# A helical minibinder on the surface of BetI

The binder covers a largely helical surface of BetI, an HTH-type transcriptional regulator from Nocardiaceae. A patch of aromatic and aliphatic side chains lies between acidic residues, with the target's N-terminal segment off to one side. The binder, 78 residues long, lays its first helix across this patch, while its second and third helices meet the edges.

Target sequence: MTTMPAASTPKWNRLEPDERRTQILAAAVRLFGDKPYAEVSMADVAAAAGVARGLIHHYIGSKRDLYLECVRFLVTVPPIEDVHLPTGSVEERARGSVHWLVGVIEAHGTAWVSVASGSGVDQQVAQILDEADDLAAERVLDATAFETHRGDRRIARSAVRAFGGMVKAAGREWLVRGTLTRDQVETLLTDVLVTVLSTARSLDNAPER

Starting binder: MRRFTRRERFFLFLLTMYLYRRYKKRNGGKPIDESSEERLLKALRKLVKQYFKDNDDEEERERFVQELADFLLRRARR

Here is the predicted structure of the unmutated complex.
Amino acid sequence: MTTMPAASTPKWNRLEPDERRTQILAAAVRLFGDKPYAEVSMADVAAAAGVARGLIHHYIGSKRDLYLECVRFLVTVPPIEDVHLPTGSVEERARGSVHWLVGVIEAHGTAWVSVASGSGVDQQVAQILDEADDLAAERVLDATAFETHRGDRRIARSAVRAFGGMVKAAGREWLVRGTLTRDQVETLLTDVLVTVLSTARSLDNAPER
Amino acid sequence: MRRFTRRERFFLFLLTMYLYRRYKKRNGGKPIDESSEERLLKALRKLVKQYFKDNDDEEERERFVQELADFLLRRARR
């Protein structure tokens, strides 16, 4: 009786696993955005996704695993190679990068702000945020065609990560406090990013002590 | 004719990118093939319908699905 589970499971699930996972993710992002973690059940997710309760664990694992995947989806900017960004001057590339980022934030709304501004109490969430911030900084440097004389972008990455802190604060002013409009946030962040990149280049070229 | 909001469109775009990246990962990083294209369209129709379950404009939903698919296919040919 050992042959039946192996023969029936891999083939059928291989045809649909990514689609099912994406269905479940879309439903879960909404539920975790509307309710505290403890109040969301896997039965709620299954009902919202339109999938059988017993299948969720097959595609996702635990409620915790699903939550962490939602966090990752919310805070991870898609790679530049998947999106055609503007070319041109540093200013034009910075504007395109900020426009893309603000669009991603808008799509997620206050759910993004909640996760992005999260405390360090949850170590797994903190690690996901840290990795997402590194990736976002690298994507910005790529999109703006940042060049270092030394071939090492660590200073620039750290400077753009610091800019990322401003992005999170500006998102709160826009989506939570309502003190800035989307257009004001785009202008503010674009102008600051241009300055951050210029300063990062100066820091990279600075003599050693 | 009913339109999806900008926020709704971009969220669905982000979900589409998520699904596409998973297909691409399964295909060793290469562009998706024709059979995966049909699966992508089927999945997009389900996602759009699930996300807009209180929207009864089937023509708008299908038009948007085609926009998403055309975007991904144009990118894949490059």

All structures and binding effects described here are computed, not measured. Each variant is made from, and compared with, the best design so far, called the reference.

## The hydrophobic patch and its borders

The first replacement is A43Q, in helix 2, where the alanine rests against the target's E19. Predicted affinity is lower. The glutamine still meets E19, but the binder's Y23 loses its contacts with target D18 and E19, suggesting that the longer side chain crowds its neighbour.

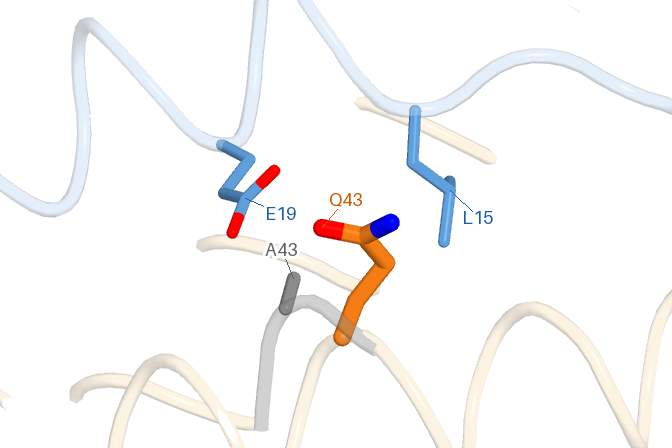
A43Q beside target L15 and E19, with the old side chain in gray, the new one in orange and target residues in blue. Dashes in these pictures mark polar contacts in a single prediction; the text follows the consensus of the predictions, so the two can differ.

In helix 3, R75K replaces an arginine that forms a salt bridge with target D82 and hydrogen bonds to the backbone of E81 and D82. The variant scores level with the reference. Lysine keeps the salt bridge without the backbone bonds, so those bonds appear dispensable.

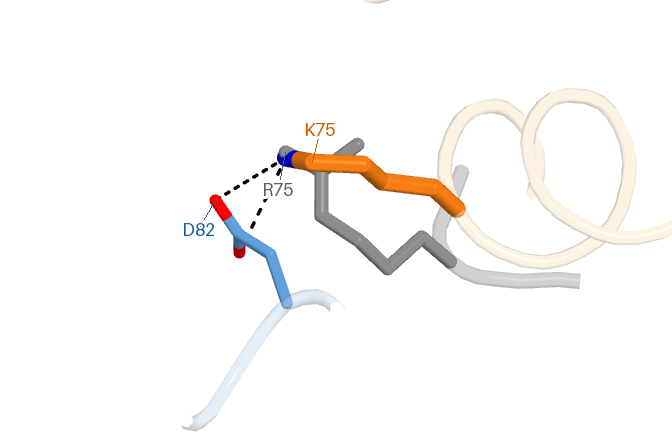
R75K near target D82, with the old binder laid onto the new pose.

L14F enlarges a helix 1 leucine nestled among target F73, P78, V104 and H108. Predicted affinity hardly moves. The ring keeps these partners and also reaches W100, so the patch seems to accept extra bulk without rewarding it.

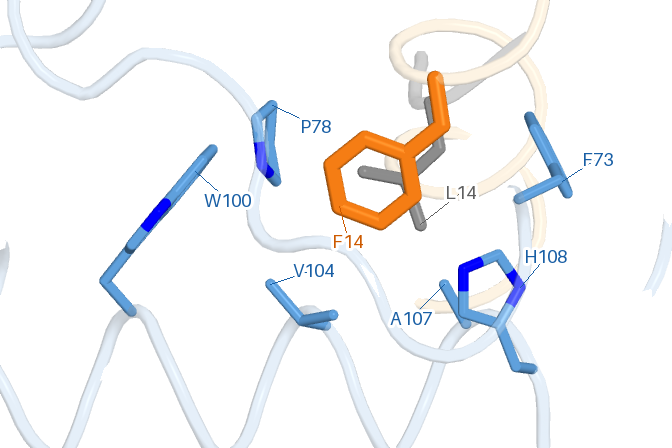
L14F among target F73, P78, W100, V104, A107 and H108.

The next variant combines F13P, R26M and Q50A. In the reference, F13 lies against target W100, R26 pairs with target D18, and Q50 only grazes the surface. It scores far below the reference, and no reliable complex emerges. Proline may well disrupt helix 1, and methionine cannot form a salt bridge, but the individual effects cannot be separated.

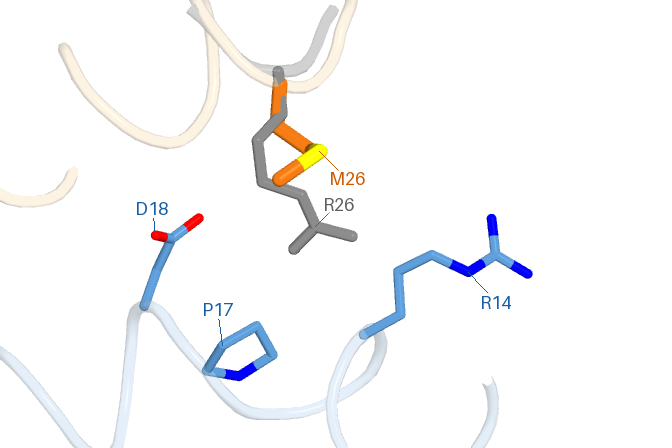
R26M near target R14, P17 and D18, with the variant laid onto the earlier design's pose.

Q50E puts a charge on the helix 2 glutamine that skims target Q23, A27, A48 and A49. Predicted affinity is essentially unchanged. The glutamate only brushes Q23, probably too loosely for its charge to matter.

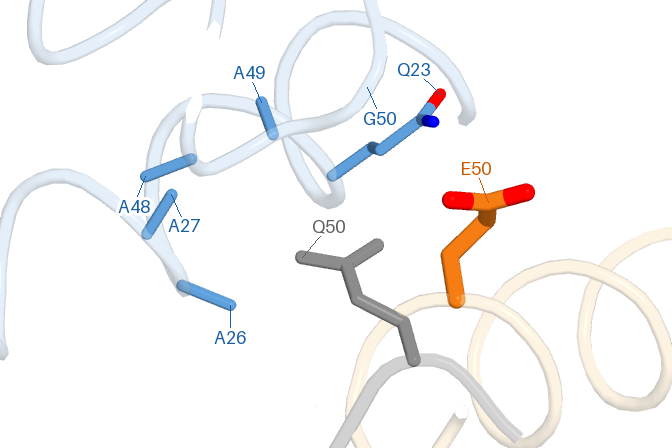
Q50E with target Q23, A26, A27, A48, A49 and G50.

## Along the first helix

R21K shortens a binder arginine that touches target P79 and pairs with D82. This variant scores about the same as the reference. Lysine stays against P79 but gives up the salt bridge, which therefore seems to contribute little.

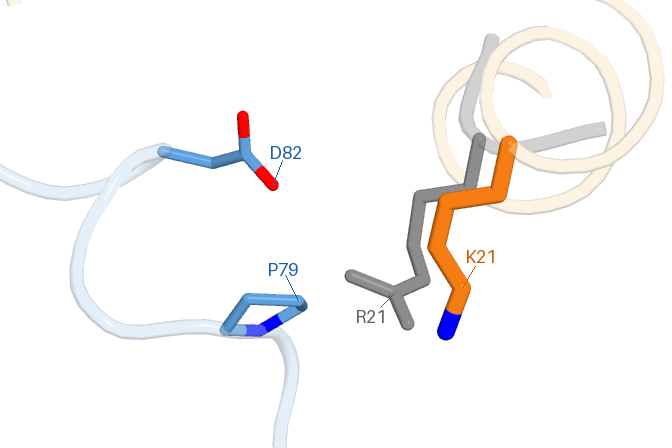
R21K beside target P79 and D82.

Near the start of the helix, R7Y replaces an arginine that lies along target E106 and A107 and hydrogen bonds to their backbone. Predicted affinity is lower. Tyrosine makes a hydrogen bond to E106 but loses A107. A rigid ring is probably a poor substitute for a flexible side chain able to donate to several backbone carbonyls.

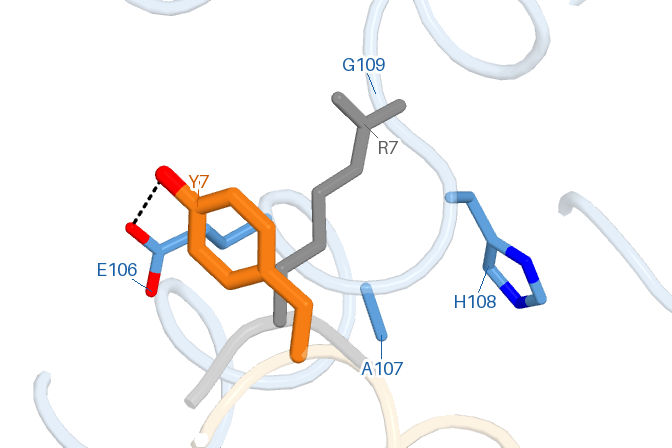
R7Y against target E106, A107, H108 and G109.

The binder's R22 pairs with target D18 but also sits near the positive charge of target R21. With R22Q, predicted affinity stays about where it was. Glutamine still touches D18, and the loss of an attraction may be offset by relief of a repulsion.

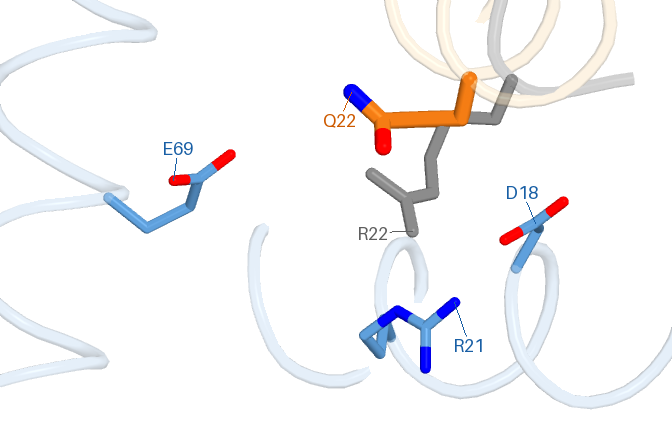
R22Q with target D18, R21 and E69.

Y23L removes a ring that contacts target D18 and E19 and hydrogen bonds to the latter. The variant scores on a par with the reference. Leucine touches D18 and target W12, which the binder's I32 and S36 now reach too, perhaps compensating for the lost polar contacts.

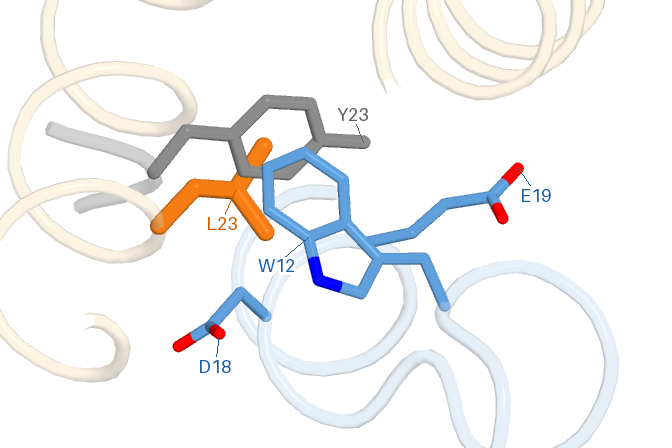
Y23L near target W12, D18 and E19.

L15N replaces the binder leucine that sits on target A26 and F73. Predicted affinity is far lower, and the binder can no longer be placed with confidence. The likely reason is that an amide is costly to bury against nonpolar side chains that offer it no hydrogen bonds.

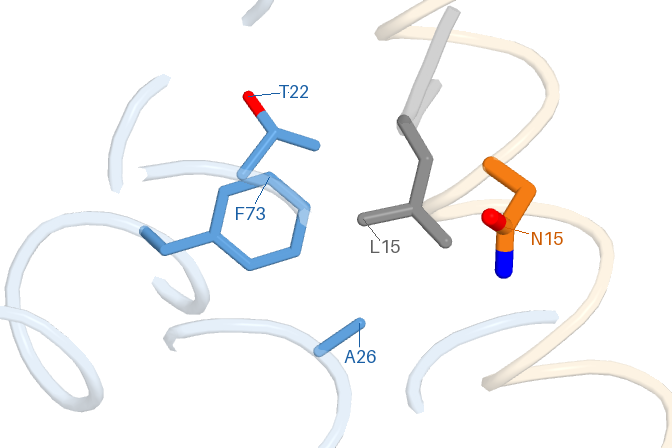
L15N with target T22, A26 and F73.

F10G, L19N and L47S come together. F10 covers target W100, G103, V104 and A107; L19 touches target D18, E19 and T22; and L47, from helix 2, meets target T22 and Q23. The combination scores below the reference. The binder shifts, and although N19 hydrogen bonds to T22, G10 and S47 scarcely reach the target. Lost hydrophobic packing is a plausible cause, though no single replacement can be blamed.

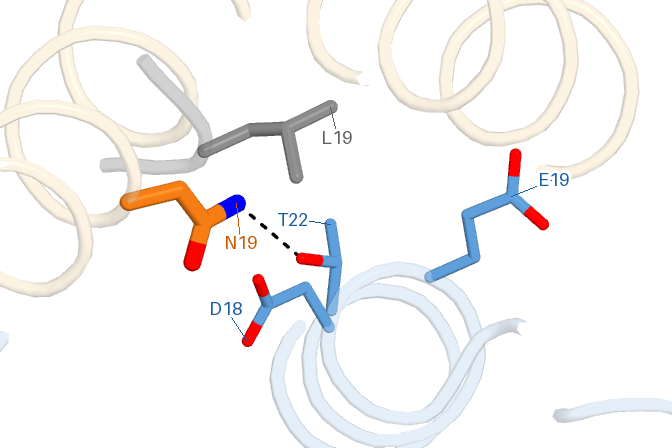
L19N beside target D18, E19 and T22.

R7F returns to the arginine that binds the backbone of target E106 and A107. Predicted affinity comes out lower. Phenylalanine touches only E106 and makes no hydrogen bond. Both rings tried here lose the hold on A107, which supports a role for arginine's backbone contacts.

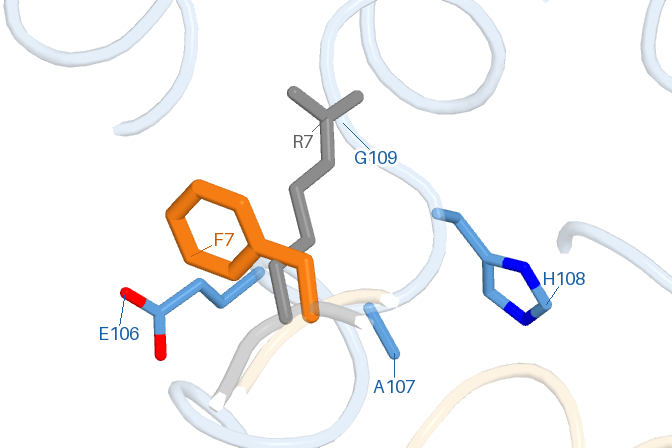
R7F against target E106, A107, H108 and G109.

R22L puts a nonpolar side chain in place of the arginine beside target D18 and R21. There is no appreciable change in predicted affinity. Like glutamine, leucine simply rests on D18, again suggesting that the charge here brings little net benefit.

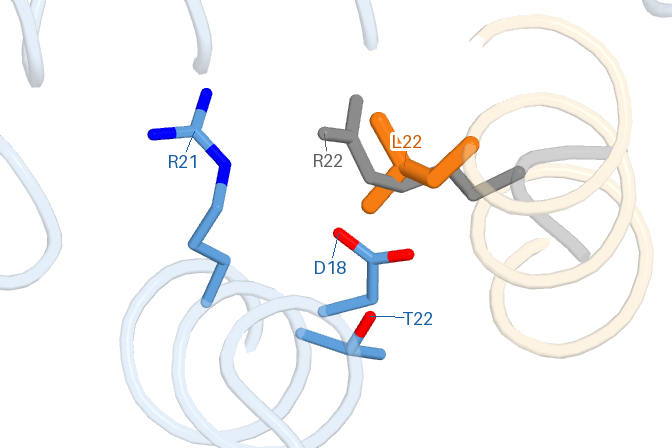
R22L with target D18, R21 and T22.

## The target's N-terminal segment and adjoining helix

In helix 2, R39F replaces an arginine that forms a salt bridge with target E19. The variant scores far above the reference and takes its place, so R39F is carried forward. The ring lies against W12 and N13 in the target's N-terminal loop, and the binder's Y23 gains contacts with target R14 and L15. Packing against this segment apparently outweighs both the old salt bridge and the one that binder R22 loses with target D18.

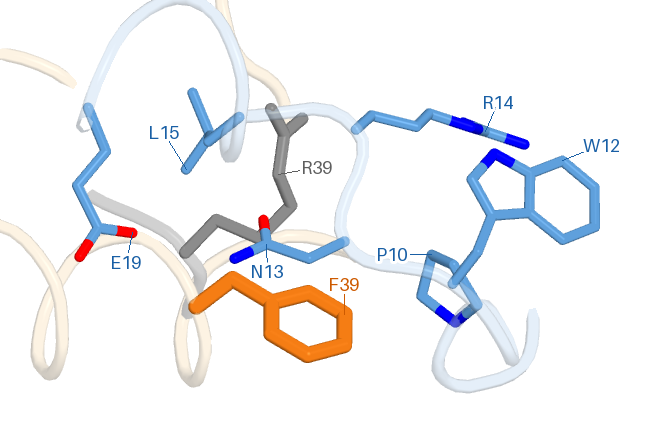
R39F among target P10, W12, N13, R14, L15 and E19.

In this new reference, the binder's L19 touches target D18 and T22. L19M leaves predicted affinity much the same. Methionine additionally reaches target L15 and E19, but the cost of ordering a more flexible side chain may cancel the gain.

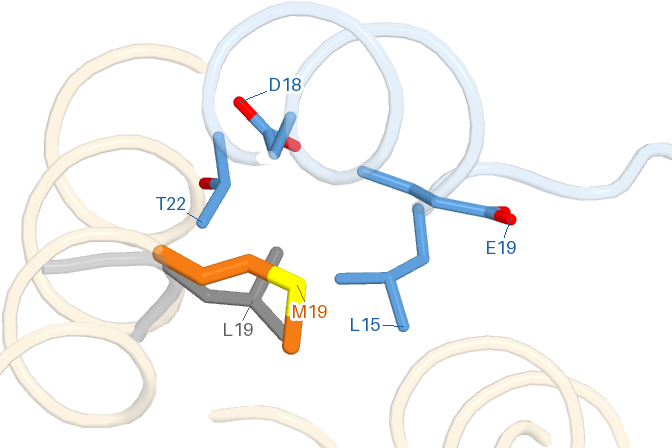
L19M beside target L15, D18, E19 and T22.

Q50L replaces a glutamine that now lies against target Q23 and hydrogen bonds to its backbone. It scores below the reference. Leucine touches Q23 and A49 but cannot make that bond, so this edge may prefer a polar side chain, consistent with the earlier tolerance of glutamate.

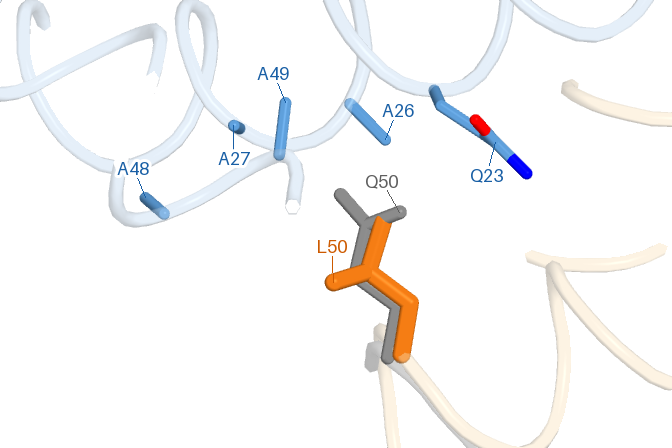
Q50L with target Q23, A26, A27, A48 and A49.

M17R, R21G and R22L alter helix 1 together, at residues that touch the target's D82, P79 and R21, respectively. Predicted affinity is lower. R17 pairs with target D82, G21 has no steady partner, and L22 meets target E69. The binder also shifts, losing contacts with target E106 and H108. Glycine may loosen the helix, or the new arginine may pull it out of position, but this variant cannot distinguish the two.

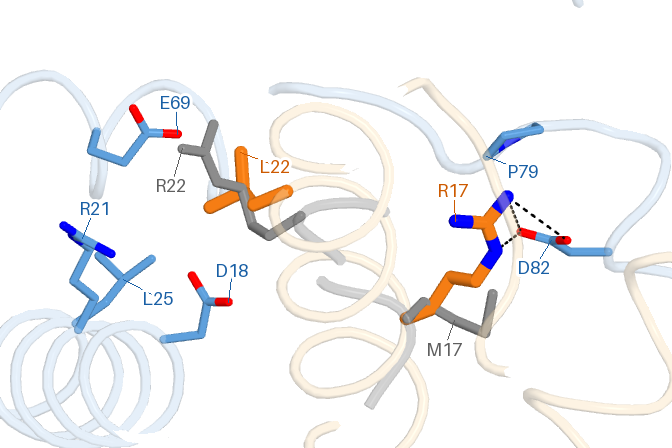
M17R and R22L with target D18, R21, L25, E69, P79 and D82.

Another variant joins R22N, S36L and K46R. The binder's R22 lies against the like-charged target R21, S36 grazes target L15, and K46 pairs with target E19 while sitting close to R20. Predicted affinity is higher, and all three replacements enter the reference. N22 makes only glancing contact, L36 rests on target R14, and R46 keeps the E19 salt bridge without the close approach to R20. Less repulsion and more packing could both help, although no replacement can be credited alone.

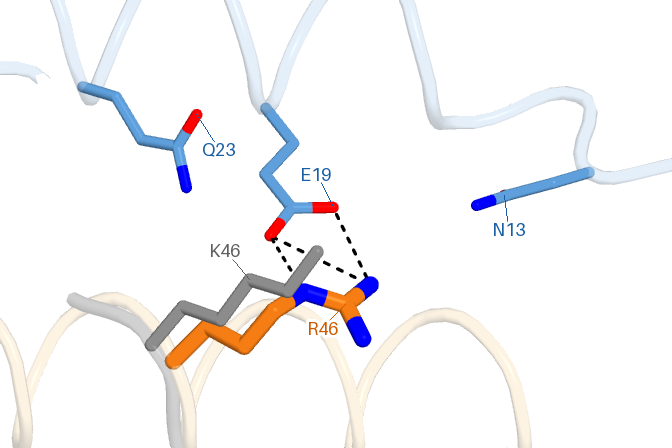
K46R near target N13, E19 and Q23.

## The whole interface

The best design overall carries R22N, S36L, R39F and K46R. It scores far above the starting binder, and its interface is predicted with confidence.

Final binder: MRRFTRRERFFLFLLTMYLYRNYKKRNGGKPIDESLEEFLLKALRRLVKQYFKDNDDEEERERFVQELADFLLRRARR

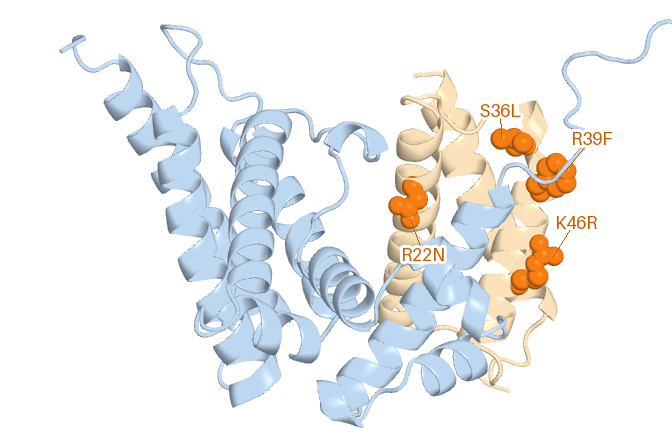
The final complex, with the target in pale blue, the binder in pale orange and side chains that differ from the start as orange spheres.

The predictions favor a hydrophobic face on helix 1, where the binder's F10, F11, F13, L14, L15 and Y18 cover the target's patch around F73, W100 and V104. Binder position 15 gives the clearest case for staying nonpolar, while phenylalanine at 14 and methionine at 19 are merely tolerated. At one end of this face, position 7 prefers arginine, which can bond to the target's backbone, over an aromatic ring. At the other end, the largest predicted gain comes from phenylalanine at binder position 39, set against the target's N-terminal loop around W12.

Around these anchors, the predictions favor a small residue at binder position 43 and a polar one at 50, along with the combination of asparagine at 22, leucine at 36 and arginine at 46. Peripheral salt bridges can often be given up at little predicted cost. They argue against burying a polar group in the central patch and, less certainly because those replacements came in groups, against stripping away hydrophobic side chains or putting proline or glycine into helix 1.